# Side-chain changes in a minibinder against a molybdopterin dinucleotide-binding domain

The surface this binder covers is a patchwork of loops, short helices and strands on a molybdopterin dinucleotide-binding domain-containing protein, with hydrophobic side chains lying among polar groups and exposed backbone. The binder is a helical miniprotein of 70 residues. All structures and outcomes here come from prediction, and none from measurement.

Target sequence: MEMLANTVRMVDHDQAKELAFGDNTSLKENLAIGLMNPTDFKKLNLFQDSNIKLTNNFGMVIIKAKQDDNIPLGIINIPLSIWANQITGIENNELIYKNIRVEVEATKAAVLDFEDLLKSIRD

Starting binder: PSKEDYEQLAYWVTEFLSNPGVYDEQERKVRKMMKELGLSKDEAAEMVKEAFGIFKHEARVMVYTVLRAD

In the starting model, the binder's first helix ends against target L80, S81 and I82, while its second helix offers two acidic side chains to target R9. The binder loop at positions 53 to 55 follows the target's tail, I121 to D123, and the fourth helix lies across target N85, I90 and L95. Each round mutates the parent, meaning the best design so far, and compares the variant with it. Mutations always refer to the binder.

Round 1. D70I is predicted to underperform the parent by a wide margin. D70, the binder's last residue, only grazes target R9, yet with isoleucine there the binder cannot be placed reliably on the target. The mutation trades a charge for a branched hydrocarbon, but so faint a contact does not explain so large a loss. The starting design remains the parent.

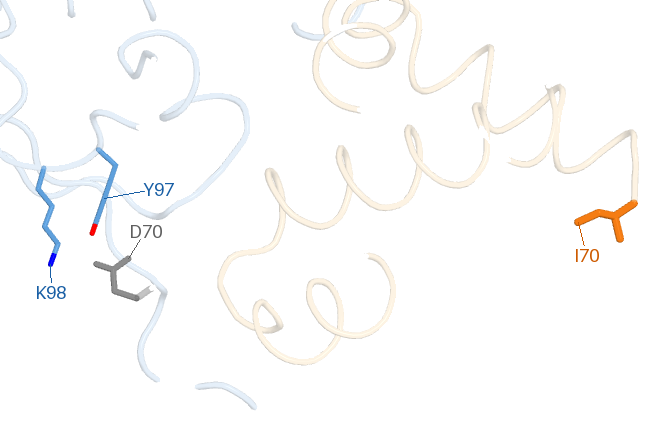
D70I laid onto the parent's pose near target Y97 and K98, with the old side chain gray, the new one orange and target residues blue. Dashes in these pictures mark polar contacts in a single prediction; the text counts only contacts that most of the models share.

Round 2. Given F16M/D24I/F55I, the variant is expected to fall far short of the parent in binding. In the parent, binder F16 rests against target R9 and L80, binder D24 forms a salt bridge with that arginine, and binder F55 lies along the target's tail. The variant has no dependable bound structure and is dropped. Two aromatic rings and a charge disappear together, so no single mutation can be blamed.

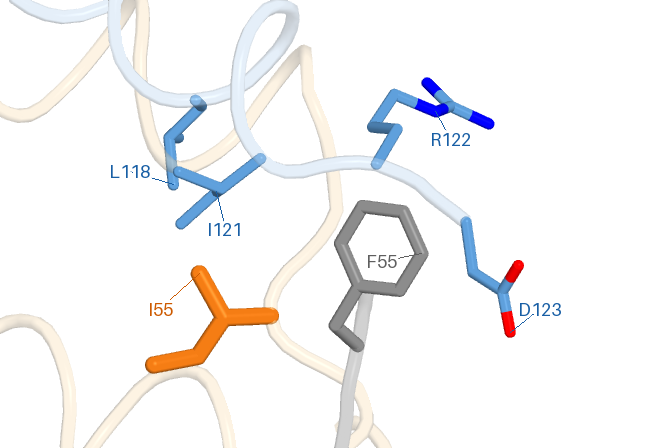
F55I laid onto the parent's pose, with target L118, I121, R122 and D123.

Round 3. D70L leaves the design a much weaker binder in prediction. Again the aspartate that brushes target R9 is lost, and no convincing complex emerges. Since leucine and isoleucine fare alike, the cause may be the lost charge or added hydrophobicity more than the exact shape. D70 stays.

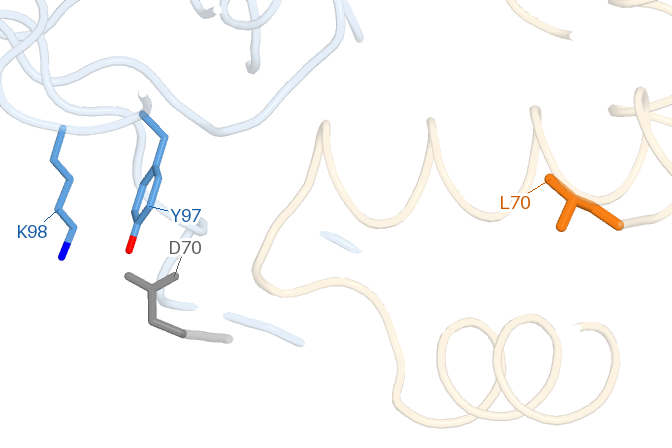
D70L laid onto the parent's pose, with target Y97 and K98.

Round 4. In terms of binding, I54W/E58L/V61N is predicted to make the design far inferior to the parent. Binder I54 and E58 originally lean on target I121, and binder V61 sits against target N85 and I90. The variant's placement is too uncertain to give new contacts. A bulky tryptophan or a polar asparagine could disturb this packing, but neither is isolated, and the set is discarded.

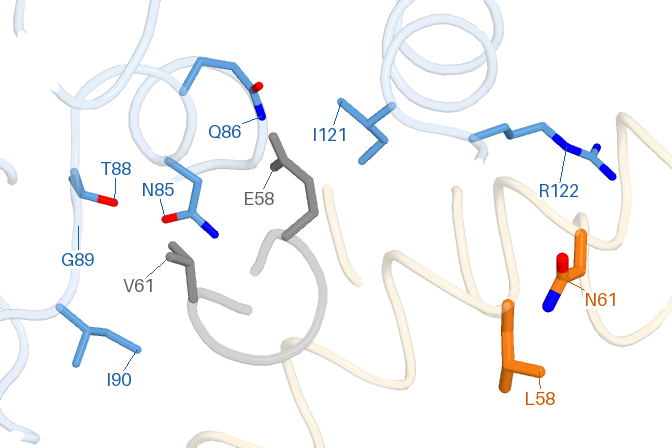
V61N and E58L laid onto the parent's pose, with target N85, Q86, I90 and I121.

Round 5. The mutation here is E27D, and predicted binding worsens sharply. E27, on the binder's second helix, forms a salt bridge with target R9. Aspartate keeps the charge on a side chain one carbon shorter, yet yields no trustworthy pose. Negative charge at this position is apparently not enough, though the contacts leave the cause open. The parent is unchanged.

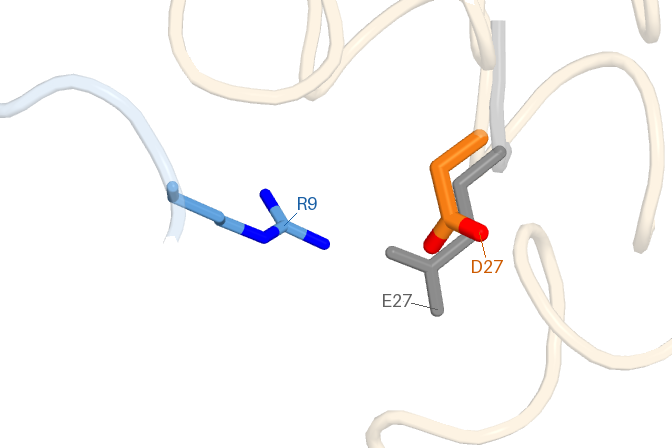
E27D laid onto the parent's pose, with target R9.

Round 6. E58K is predicted to outperform the parent. On the binder's fourth helix, glutamate lies against target I121; lysine keeps that contact and adds a hydrogen bond to target Q86. Its long, flexible chain ends in a donor suited to a glutamine's amide oxygen, which may contribute to the gain. Elsewhere, binder L17, F52 and V61 pick up target I82, L118 and T88 respectively, while binder M62 and R68 let go of target I82 and L80. E58K is carried forward.

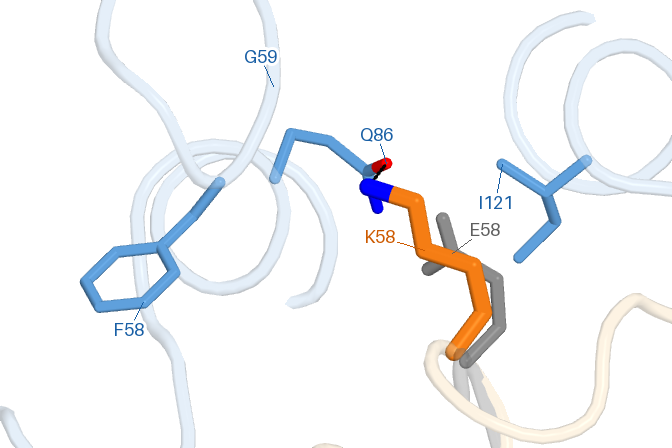
E58K on the binder, with target F58, G59, Q86 and I121.

Round 7. With I54D/R60W/V61Q, binding is expected to fall well below the parent's. Binder I54 had covered target I121 and R122, and binder V61 had met target N85 and T88 through I90. Binder R60 had touched target I90 while hydrogen-bonding to target N93. No reliable complex is obtained, plausibly because two hydrophobic contacts turn polar and the arginine is lost. All three mutations are set aside.

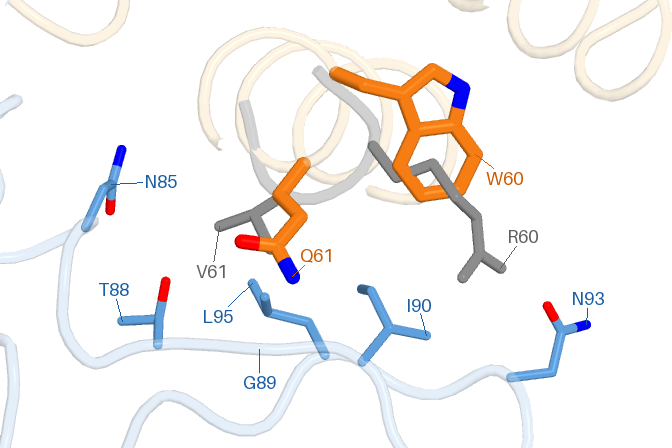
V61Q and R60W with target N85, T88, G89, I90, N93 and L95.

Round 8. F52L makes the design a stronger binder in the model. Phenylalanine, on the binder's third helix, presses against target L118, whereas leucine only skims target R122. The smaller side chain may be easier to accommodate, but the contacts do not account for the improvement. The new parent carries F52L/E58K.

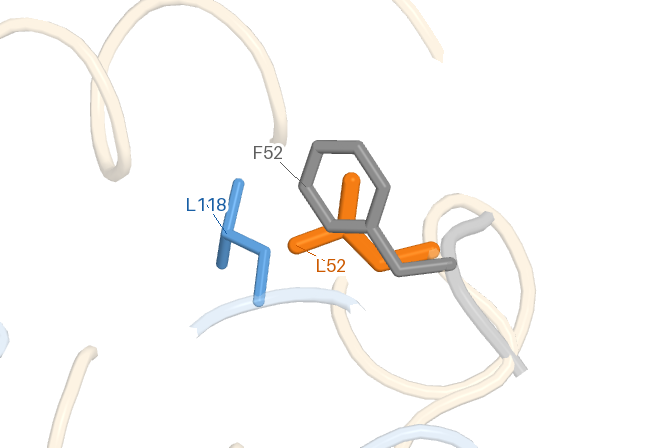
F52L with target L118.

Round 9. For predicted binding, I54L puts the design about on par with the parent. Both isomers lie against target I121 and R122 from the same binder loop, suggesting that this spot accepts an aliphatic side chain of this size with either branching. With no clear gain, I54 is kept.

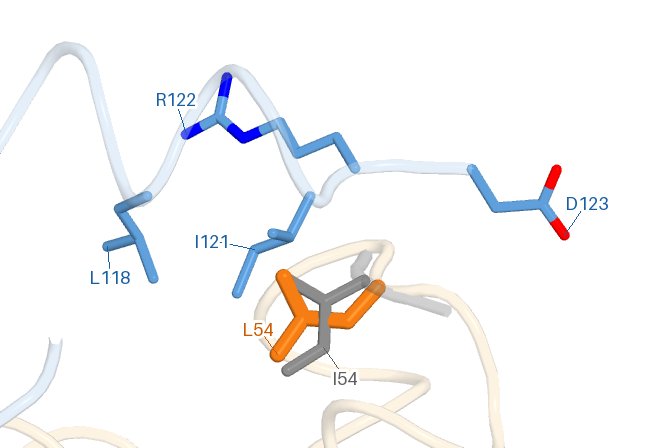
I54L with target L118, I121, R122 and D123.

Round 10. This time the mutation is S18Y, and computed binding roughly holds. Serine, at the end of the binder's first helix, contacts target F114. Tyrosine keeps that contact and reaches target L27, while binder T14 also comes against target F114. There seems to be room for a ring, but touching more of the target brings no evident benefit. S18 stays.

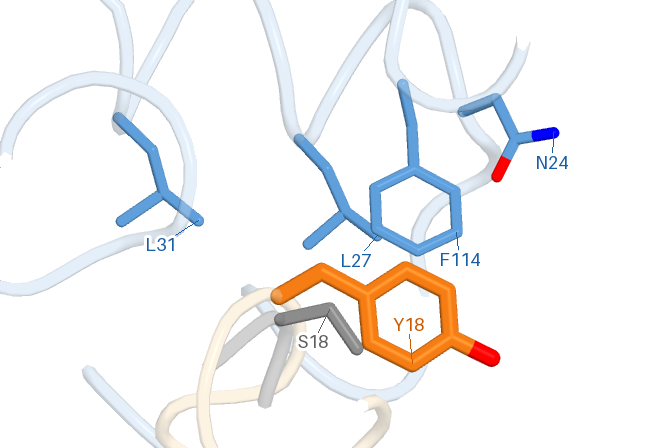
S18Y with target N24, L27, L31 and F114.

Round 11. L17Y/G53W/A69Y is predicted to underperform the parent severely. Binder L17 nestles against target S81 and I82, sharing a backbone hydrogen bond with the latter. Binder G53 pairs its backbone with target D123, and binder A69 has no lasting contact. Three large aromatics leave no credible pose, perhaps by crowding places where the backbones approach closely. Their separate effects are unknown, and none is kept.

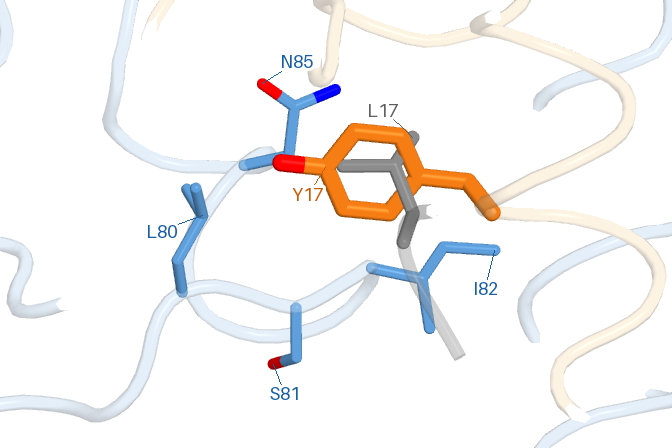
L17Y with target L80, S81, I82 and N85.

Round 12. Given E27R/F55P/R68Y, the variant is expected to surpass the parent in binding. Locally, each change looks costly. Binder R27 puts a like charge beside target R9, where there had been a salt bridge. Binder P55, lacking an amide hydrogen, loses the backbone hydrogen bond to target I121 and keeps only its packing with target D123. Binder Y68 gives up a hydrogen bond to target T7 and now hardly reaches target L95 and Y97. Binder K58 and V61 also lose target I121 and N85 respectively. In return, binder L52 gains a backbone hydrogen bond to target R122, and binder A69 settles onto target L80 and Y97. A shift in overall seating may explain the gain, but no one mutation can take the credit. All three enter the parent.

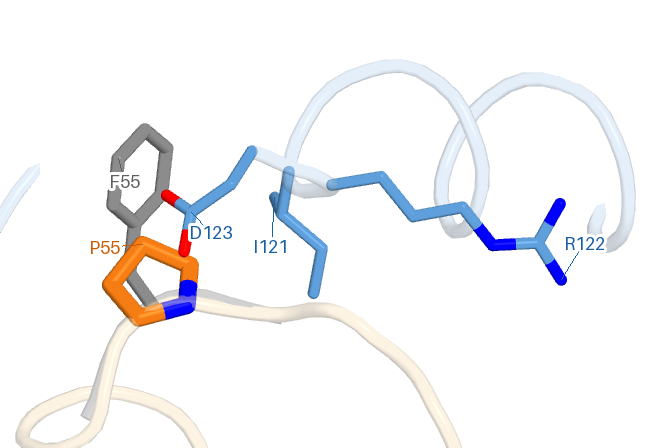
F55P with target I121, R122 and D123.

Round 13. Y23R/P55T/K58Q leaves a weaker predicted binder. Binder R23 preserves the tyrosine's packing and hydrogen bond with target L80 but not its contact with target R9. Binder T55 only brushes the target's tail, while binder Q58 still bonds to target Q86 and regains target I121. Binder F16 also loses target L80, and binder L17 loses both its packing and its backbone bond with target I82. This loosening of the first helix may be the cost, whichever mutation causes it. The parent stands.

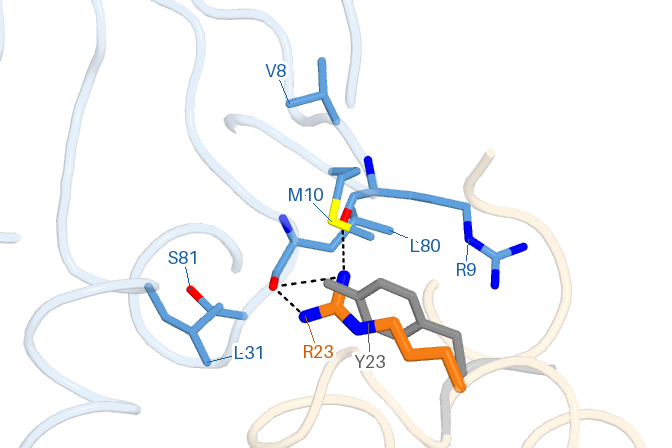
Y23R with target R9, M10, L31, L80 and S81.

Round 14. As for binding, L17A is expected to make the design inferior to the parent. Alanine retains the backbone bond and contact with target I82 but no longer reaches target S81. Binder F16 and T65 both lose target L80, although binder V61 regains target N85. Leucine's bulk probably helps seat this part of the interface, and L17 is retained.

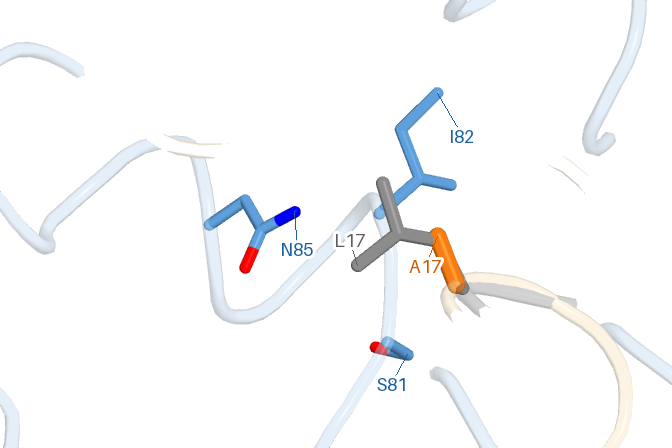
L17A with target S81, I82 and N85.

Round 15. Here the change is A69L, and modelled binding worsens. Alanine, in the binder's terminal loop, fits against target L80 and Y97. Leucine adds target T7, R9 and L95, but binder T65 loses target L80. The larger side chain may gain its contacts at the expense of the neighbouring helix's fit. A69 is kept.

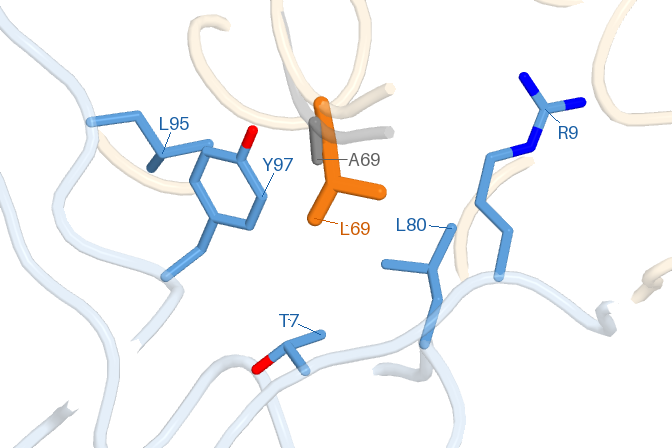
A69L with target T7, R9, L80, L95 and Y97.

Round 16. P20M/D24Q/D70T is predicted to underperform the parent. Binder M20 keeps proline's contacts with target M10 and L31 and adds target L19, and binder T70 replaces several glancing contacts with a hydrogen bond to target Y97. However, neutral Q24 on the binder cannot keep the salt bridge to target R9, and binder Y23 loses its hold on target R9 and L80, hydrogen bond included. These losses plausibly outweigh the additions, though the mutations are not separated. The set is not adopted.

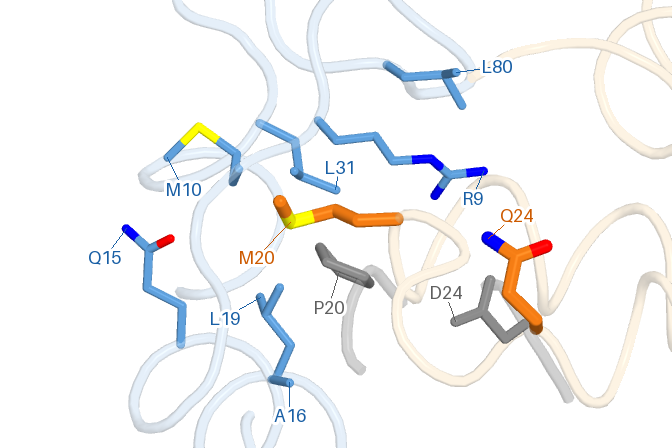
P20M and D24Q with target R9, M10, L19, L31 and L80.

The best design overall is the one from round 12. It carries E27R/F52L/F55P/E58K/R68Y, has a confidently modelled interface, and is predicted to bind far better than the start.

Final binder: PSKEDYEQLAYWVTEFLSNPGVYDEQRRKVRKMMKELGLSKDEAAEMVKEALGIPKHKARVMVYTVLYAD

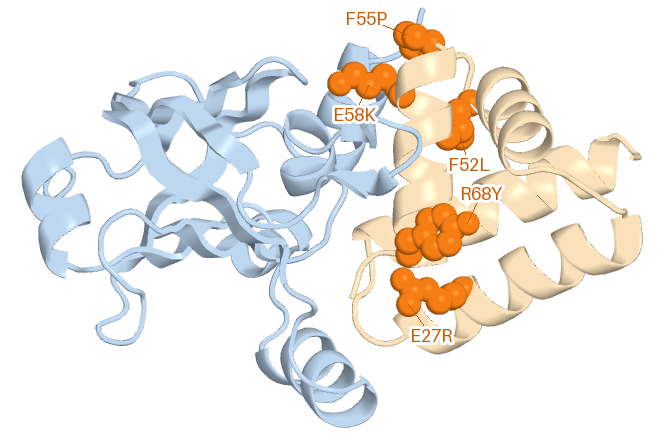
The whole final complex, with the target pale blue, the binder pale orange and the side chains that differ from the start as orange spheres.

Around target R9 and L80 to I82, the predictions favor leucine over alanine at binder position 17, supported by aromatic F16 and Y23 and an acidic D24. Binder P20 covers target M10 and L31 nearby. Of these, only position 17 is tested alone, so the case for the others rests on contacts and combined mutations. Binder position 18 accepts serine or tyrosine.

Along the binder's fourth helix, the predictions favor lysine at 58, within reach of target Q86. Binder R60, V61 and Y64 supply nonpolar surface around target I90, with hydrogen bonds from binder R60 and T65 to target N93 and N85, and a small alanine at 69 suits target L80 and Y97. Beside the target's tail, the preferred binder has leucine at 52, glycine at 53 and isoleucine or leucine at 54. Binder R27, P55 and Y68 are supported only as a set.

The predictions disfavor isoleucine or leucine at binder position 70, aspartate at 27 and leucine at 69. They also weigh against combinations that make position 61 polar, remove the acid at 24, or put large aromatics at 17 and 53, where the binder's backbone meets the target's.